The target is a bacterial DUF1093 domain-containing protein, possibly a single domain of it.

Target sequence: MAFTYTNSKGNTYVLHSRQTTLKNGTQQTIYFFAKEAKEGALDAVPPGYEVAESKNGLPVLKKVQK

Starting antibody Fv, numbered sequentially along each chain: VH: QVQLQESGPGLVKPSETLSLTCTVSGGSDDIGYYYWGWIRQPPGKGLEWIGSILAAGYAYYNPSLKSRVTISVDTSKNQFSLKMNSMTAADTAVYYCARARLGKGGIVSFVGMGEFEYWGQGTLVTVSS VL: QSALTQPPSVSGAPGQRVAISCTGSSAIIGDDNDVHWYQQLPRTAPKLLIYGNDERPSGVPDRFSGSQSGTSASLVITGLQPEDEADYFCQSYDDSLDRQVFGTGTKVTVL

The predicted pose of the binder on its target:
Amino acid sequence: MAFTYTNSKGNTYVLHSRQTTLKNGTQQTIYFFAKEAKEGALDAVPPGYEVAESKNGLPVLKKVQK
Amino acid sequence: QVQLQESGPGLVKPSETLSLTCTVSGGSDDIGYYYWGWIRQPPGKGLEWIGSILAAGYAYYNPSLKSRVTISVDTSKNQFSLKMNSMTAADTAVYYCARARLGKGGIVSFVGMGEFEYWGQGTLVTVSS
Amino acid sequence: QSALTQPPSVSGAPGQRVAISCTGSSAIIGDDNDVHWYQQLPRTAPKLLIYGNDERPSGVPDRFSGSQSGTSASLVITGLQPEDEADYFCQSYDDSLDRQVFGTGTKVTVL
Repeated sequence: MAFTYTNSKGNTYVLHSRQTTLKNGTQQTIYFFAKEAKEGALDAVPPGYEVAESKNGLPVLKKVQK
Repeated sequence: QVQLQESGPGLVKPSETLSLTCTVSGGSDDIGYYYWGWIRQPPGKGLEWIGSILAAGYAYYNPSLKSRVTISVDTSKNQFSLKMNSMTAADTAVYYCARARLGKGGIVSFVGMGEFEYWGQGTLVTVSS
Repeated sequence: QSALTQPPSVSGAPGQRVAISCTGSSAIIGDDNDVHWYQQLPRTAPKLLIYGNDERPSGVPDRFSGSQSGTSASLVITGLQPEDEADYFCQSYDDSLDRQVFGTGTKVTVL
């Protein structure tokens, strides 16, 4: 089941990740929200992250402070 | 400071395919970190979003153009490109490439958000016989 | 037709305050999506002026401010200067059409 985030206004977003290769050969994970599940939809918020909301309720993934 | 530069033909015949490349240089210029867009502006008129792409090749298109547009990325060359099929006179416009503000660090909020912070200078594409 | 409507033009004398409205349906403004503003000087590319309804990028003077209430957003320029003469566009995302949308544009004239 894809992880969905329902914001304070009742709107639902799906968290995704995709991998890309940087110029130096290093792999980079890209995280993003979309309105529907697409390739790369995640089942859970990745460890070390939490979902926060913008002023209007748009989800953003941010690192949990340790 | 990041700089974007559009390149490609300035004249395209009706029904042919437009092909543009945006080359990214300077600053934090690894295309793998950011969300990138193509926007166009007919002379004397307003701005129209064409589509955007994440570095992983994940593209989003204006539905009115989706059937004839392809956006792609080449991270090894720090370039992304636009192909638009079946050009008509109505497609005559200045074409801009741009970088969205929220791609930093590999985290993008909602992919519909298009706060484009850095823009190329634009390239005029005329569609004429 | 753009779904974000702006007045075609506004004008003011140097030092005055001008305001530019940007109105759309609740599927565009008044839902989750933020409004962004761009300044376009003659024969140049747009420049991000305001993002997230009211935030200024580094280098944008504080005489530019933005706000959003209901289905409307506003850009305010105080202390109007000759170099502010430009076209201004709002931008957001239209949930009903699944696309990013720019406003119709407003020409600011400094008298």

All structures and binding outcomes here are predictions, untested by experiment.

## Trial 1: Glycine and aspartate

The substitutions are G to S at heavy-chain position 106, whose backbone pairs with target Y31, and D to F at light-chain position 95, which salt-bridges target K35. Together they make a far poorer predicted binder, with no reliable placement on the target. Serine may strain the backbone pairing, while phenylalanine cannot form the salt bridge.

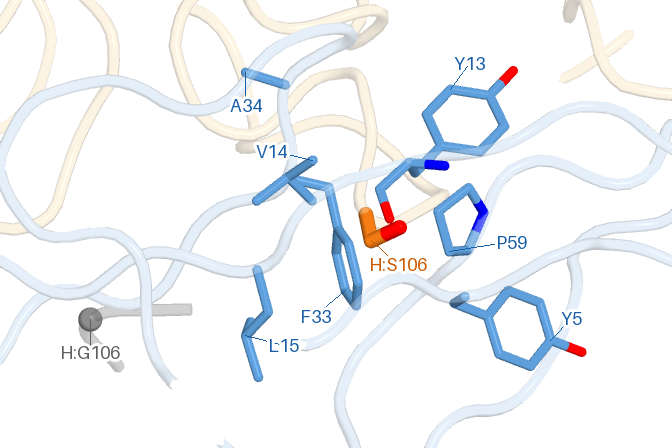
Heavy-chain G to S at 106, overlaid on the earlier pose with target Y13, F33 and P59 (old side chain gray, new orange, target blue). Throughout, dashed lines are the polar contacts of just the one model drawn; the description keeps to bonds found in a majority of the models.

## Trial 2: Tyrosine and serine

The heavy chain receives Y to I at position 58, against target F32 and K38, and S to D at position 109, which hydrogen-bonds to the target F33 and P59 backbones. The variant loses much predicted affinity, and its pose is uncertain. Aspartate probably cannot replace serine as a hydrogen-bond donor, and isoleucine offers less surface than a ring.

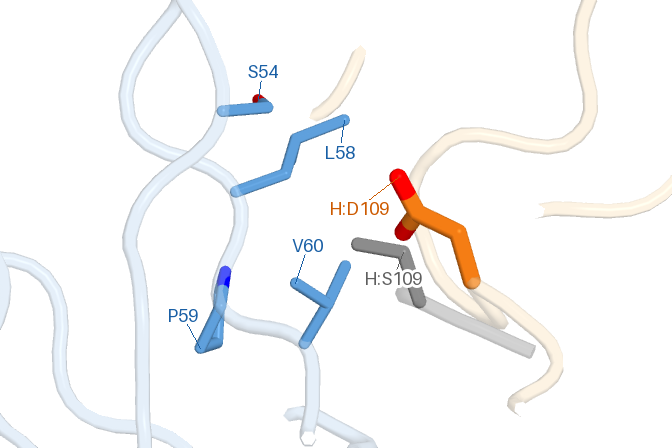
Heavy-chain S to D at 109, with target L58, P59 and V60.

## Trial 3: Valine and asparagine

V to T at heavy-chain position 111 accompanies N to D at light-chain position 33. The valine rests on target F32 and A34 and pairs with the F33 backbone; the asparagine grazes target N56 and L58. Predicted binding becomes much weaker, without a dependable pose. Both substitutions preserve shape, suggesting that added polarity or charge is responsible.

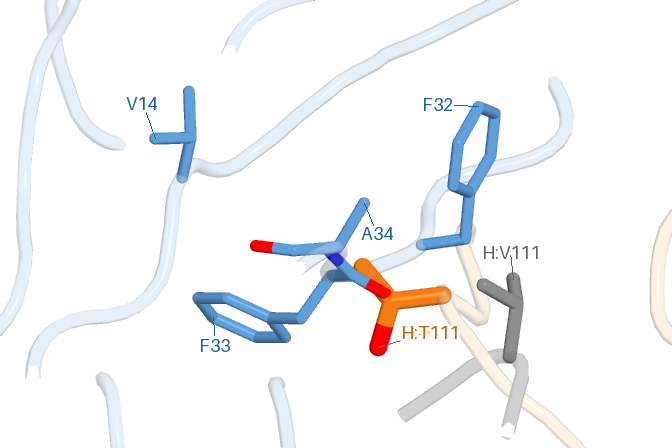
Heavy-chain V to T at 111, overlaid on the earlier pose with target F32 and A34.

## Trial 4: Adjacent alanines

Heavy-chain CDR-H2 takes A to Y at position 55 and A to L at position 56, where the alanines touch and form backbone hydrogen bonds with target T20 and R18, respectively. Computationally, the variant compares very unfavorably with the working design. No clear complex emerges, perhaps because this close approach leaves little room.

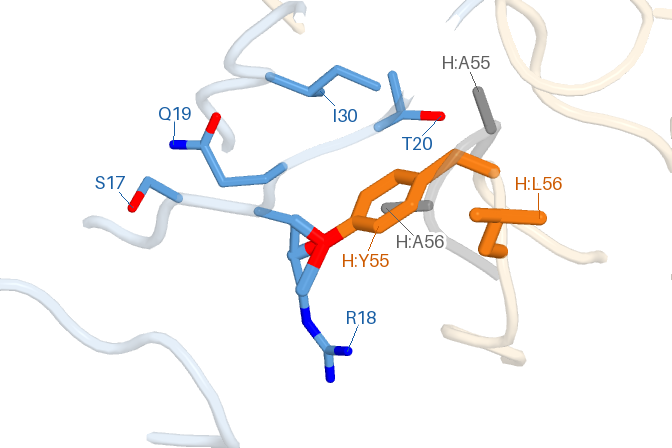
Heavy-chain A to Y at 55 and A to L at 56, with target R18 and T20.

## Trial 5: Alanine and glutamate

A to H at heavy-chain position 56, beside target R18, joins E to Y at light-chain position 55, which salt-bridges target K55. The modelled interface weakens greatly and lacks a settled pose. Crowding near the arginine or the lost charge pair could be responsible.

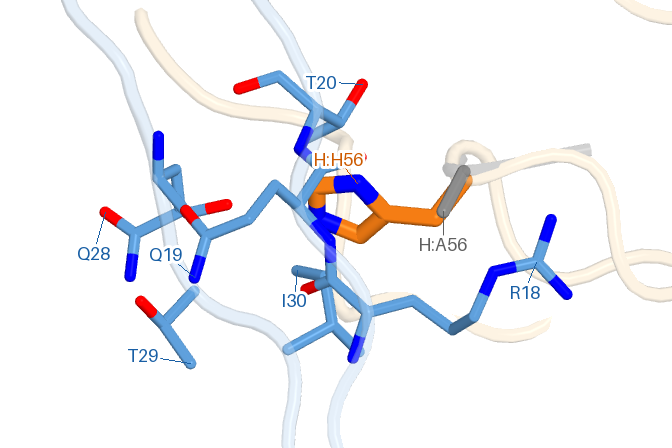
Heavy-chain A to H at 56, overlaid on the earlier pose with target R18 and T20.

## Trial 6: Glycine and alanine

The heavy-chain substitutions are G to Y at position 32, which brushes target T20, L22 and I30, and A to S at position 56, beside target R18. The result is a much poorer predicted binder that cannot be confidently placed. Tyrosine may not fit the glycine's space, though serine could also contribute.

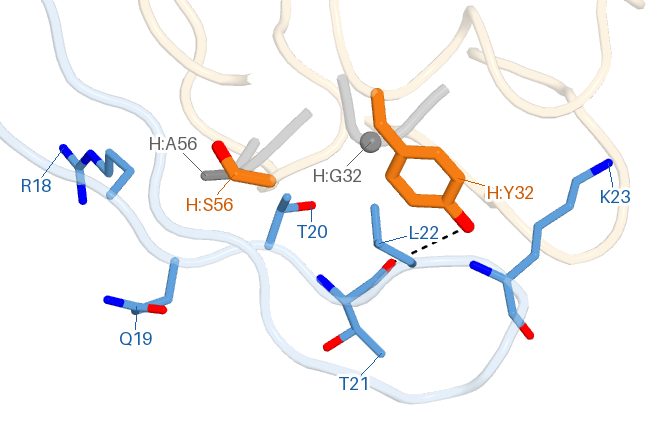
Heavy-chain G to Y at 32 and A to S at 56, with target R18, T20 and L22.

## Trial 7: Two aromatics

The heavy chain takes Y to H at position 33, against target L22 and Q28, and F to D at position 110, nestled among target Y13, A34, K35 and L58. Predicted affinity falls sharply, leaving the pose unresolved. Burying a carboxylate in the phenylalanine's largely nonpolar site is probably costly.

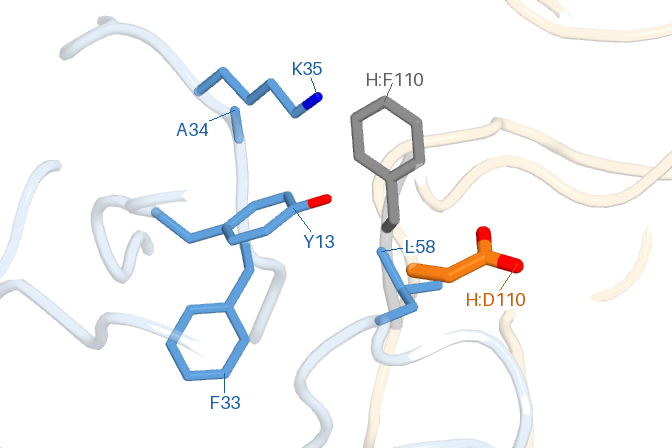
Heavy-chain F to D at 110, with target Y13, A34, K35 and L58.

## Trial 8: Neighbors in CDR-H1

Heavy-chain G to T at position 32 and Y to F at position 33 alter residues near target L22. The variant is expected to bind far more weakly and has no trustworthy pose. Threonine may crowd the glycine site, or the tyrosine hydroxyl may matter.

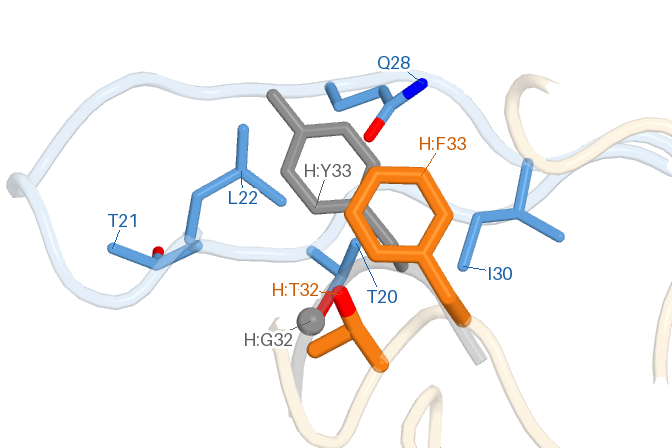
Heavy-chain G to T at 32 and Y to F at 33, with target T20, L22 and Q28.

## Trial 9: Branched side chains

Heavy-chain CDR-H3 receives I to S at position 107, against target L61, and V to A at position 111, against target F32 and A34. The variant compares unfavorably in prediction, and its placement is uncertain. Both substitutions shed hydrophobic surface, which likely loosens the loop's hold.

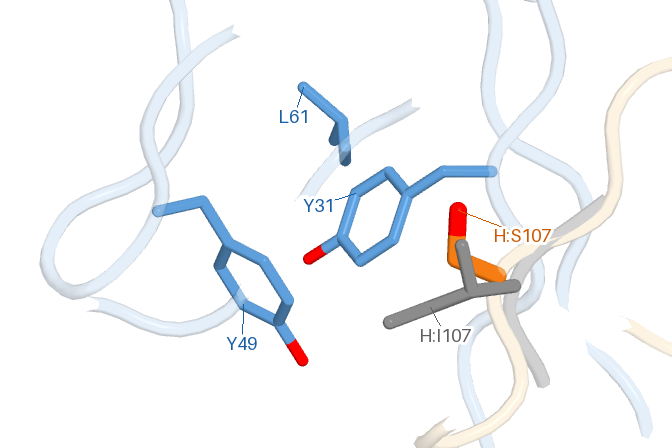
Heavy-chain I to S at 107, with target Y31, Y49 and L61.

## Trial 10: Aspartate and glycine

D to N at heavy-chain position 29 and G to D at heavy-chain position 57 replace residues without steady target contacts. The modelled interface strengthens, and this becomes the working design. Heavy-chain D57 salt-bridges target R18, the likeliest source of the gain, while N29 makes no steady contact. Heavy-chain A55 now also meets that arginine, although framework contacts with target T21 and K23 disappear.

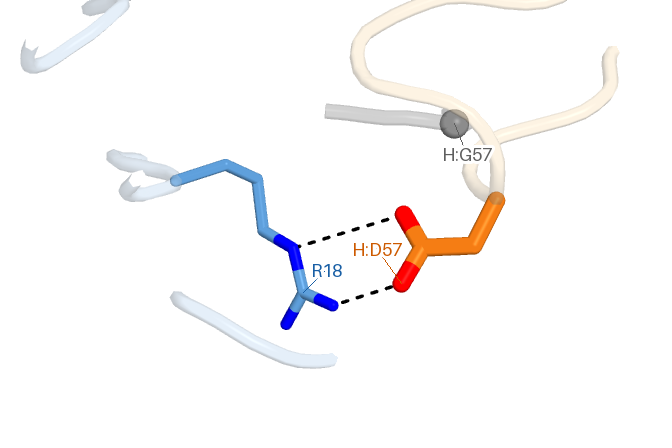
Heavy-chain G to D at 57, with target R18.

## Trial 11: Phenylalanine and valine

The heavy chain takes F to K at position 110 and V to A at position 111, which together cover target Y13, F32, A34, K35 and L58. This makes a far poorer predicted binder, without a credible pose. Hydrophobic contact probably shrinks, and the new lysine may repel target K35.

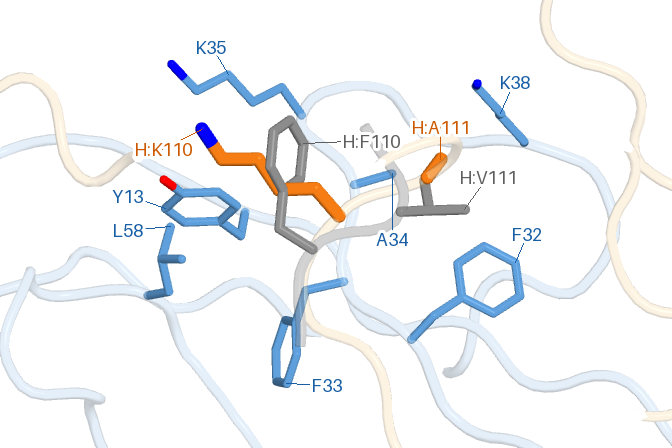
Heavy-chain F to K at 110 and V to A at 111, with target Y13, F32 and K35.

## Trial 12: Serine and aspartate

S to D at heavy-chain position 109, bonded to target F33 and P59, is paired with D to Y at light-chain position 32, which hydrogen-bonds to target N7, N11 and Y13 and salt-bridges K9. Much predicted affinity is lost, along with a definite pose. Either substitution could dismantle closely fitted hydrogen bonds.

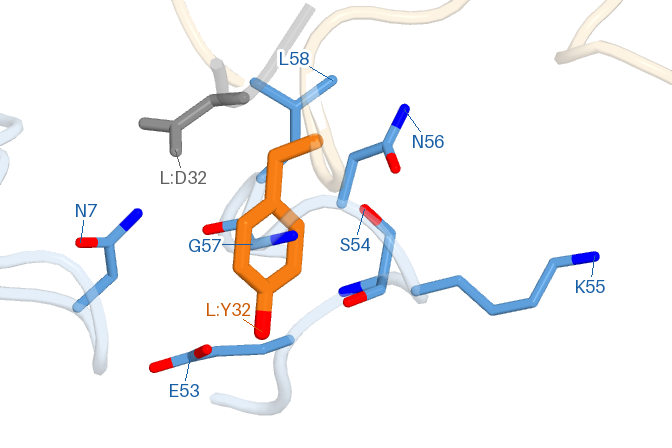
Light-chain D to Y at 32, overlaid on the earlier pose with target N7, N56 and L58.

## Trial 13: Glycine and tyrosine

Heavy-chain G to W at position 32, which skims target T20 and I30, comes with Y to I at heavy-chain position 60, which lacks steady target contact. Predicted binding is far weaker and the pose doubtful. Crowding at 32 again seems plausible; contacts explain no effect at 60.

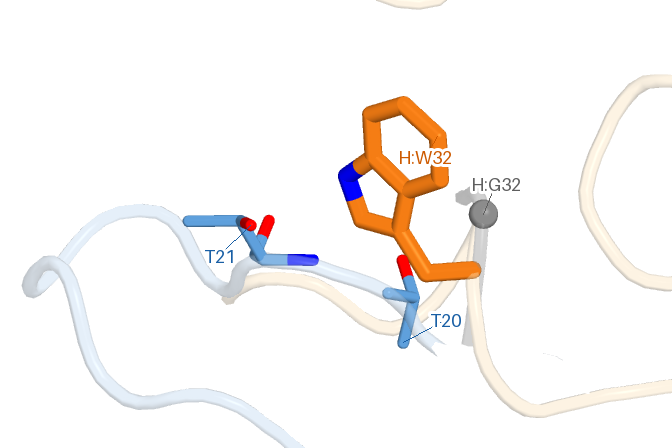
Heavy-chain G to W at 32, overlaid on the earlier pose with target T20 and T21.

## Trial 14: Two small residues

The heavy chain receives G to R at position 32, near target T20 and I30, and A to F at position 55, against target R18. The variant compares very poorly in computation and finds no convincing pose. Both sites appear short of space, though neither is tested alone.

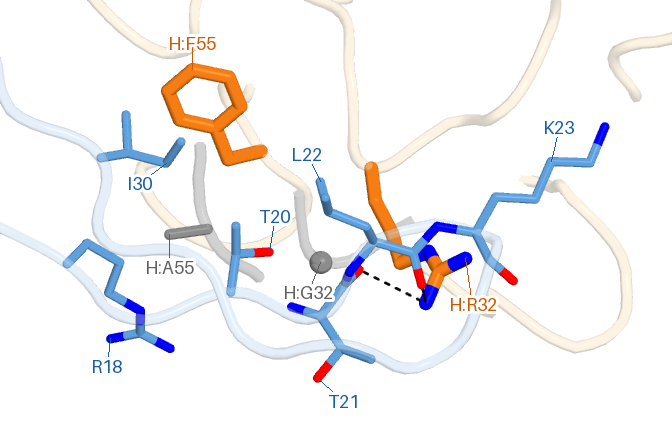
Heavy-chain G to R at 32 and A to F at 55, with target R18, T20 and I30.

## Trial 15: Two aspartates

D to G at heavy-chain position 30 accompanies D to M at light-chain position 31. The first aspartate contacts target L22 and K23; the second hydrogen-bonds to target K9 and N11. The modelled interface strengthens, and both substitutions enter the working design. The glycine only grazes target K23, while the methionine retains just the backbone bond to K9. These diminished contacts do not explain the gain.

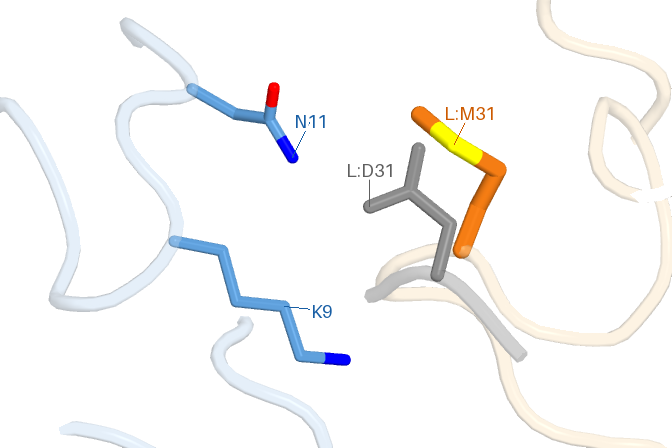
Light-chain D to M at 31, with target K9 and N11.

## Trial 16: Tyrosine and phenylalanine

The heavy-chain substitutions are Y to T at position 33, against target L22, Q28 and I30, and F to Y at position 110, in the site around target Y13 and L58. They yield a much poorer predicted binder of uncertain placement. Threonine gives up aromatic surface, and the site at 110 may reject even a hydroxyl.

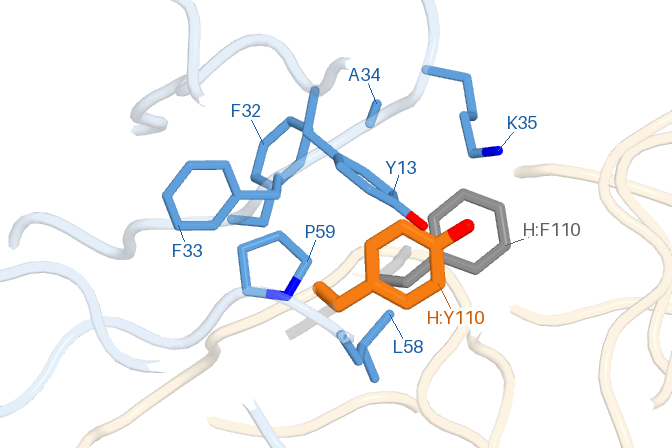
Heavy-chain F to Y at 110, with target Y13, A34 and L58.

## Trial 17: Valine and glycine

V to L at heavy-chain position 108, which pairs with the target Y31 backbone and touches F32, joins G to Y at light-chain position 30, which brushes target K9. The variant loses predicted affinity. Leucine keeps the valine's contacts, but tyrosine finds no steady partner, and light-chain D32 loses contact with target L58. A disturbed CDR-L1 is one possible cause.

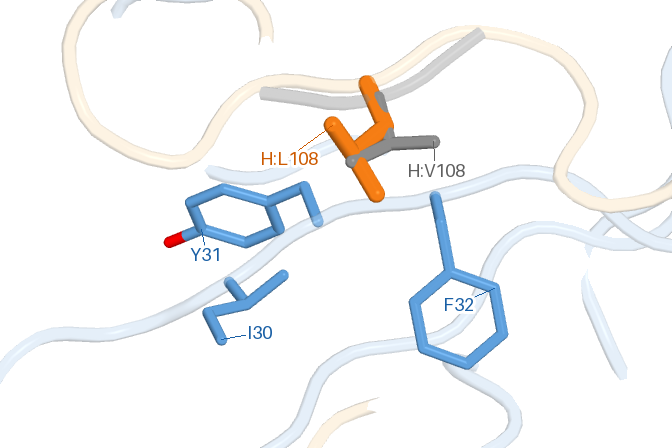
Heavy-chain V to L at 108, with target Y31 and F32.

## Trial 18: Lysine and glycine

Heavy-chain CDR-H3 takes K to E at position 104, without steady target contact, and G to D at position 105, which just reaches target Q28. Predicted binding becomes stronger, and both are kept. Heavy-chain D105 salt-bridges target K63 and forms a backbone hydrogen bond to Q28, while light-chain N33 settles against target L58. The charge pair likely helps, and heavy-chain E104, still without a steady partner, may contribute electrostatically.

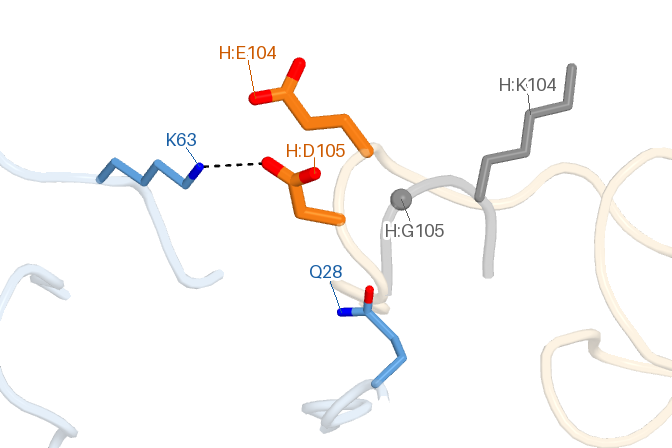
Heavy-chain K to E at 104 and G to D at 105, with target Q28 and K63.

## What the target wants

The best design combines the substitutions of trials 10, 15 and 18. It is predicted to bind far better than the start, with moderate confidence in its interface.

Final sequence: VH: QVQLQESGPGLVKPSETLSLTCTVSGGSNGIGYYYWGWIRQPPGKGLEWIGSILAADYAYYNPSLKSRVTISVDTSKNQFSLKMNSMTAADTAVYYCARARLGEDGIVSFVGMGEFEYWGQGTLVTVSS VL: QSALTQPPSVSGAPGQRVAISCTGSSAIIGMDNDVHWYQQLPRTAPKLLIYGNDERPSGVPDRFSGSQSGTSASLVITGLQPEDEADYFCQSYDDSLDRQVFGTGTKVTVL

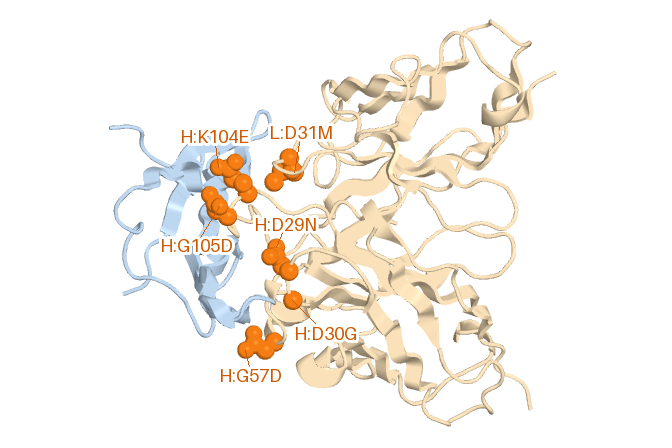
The final complex, target pale blue and binder pale orange, with changed side chains as orange spheres.

The predictions favor preserving heavy-chain residues 106 to 111, which pair with the target strand at Y31 and F33, including the serine at 109 and hydrophobic I107, V108, F110 and V111. Heavy-chain Y33 and Y58 supply flanking aromatic contact. Around this core, they favor acidic side chains within reach of the target's basic ones: heavy-chain D57 and D105 for target R18 and K63, and light-chain D54, D95 and D98 for target K55 and K35. Light-chain D32 serves the target's N7, N11 and Y13.

They disfavor enlarging heavy-chain G32, A55 or A56, adding polarity at 110 or 111, and placing aspartate at 109. Because every trial changes two residues, these single-position preferences remain inferences.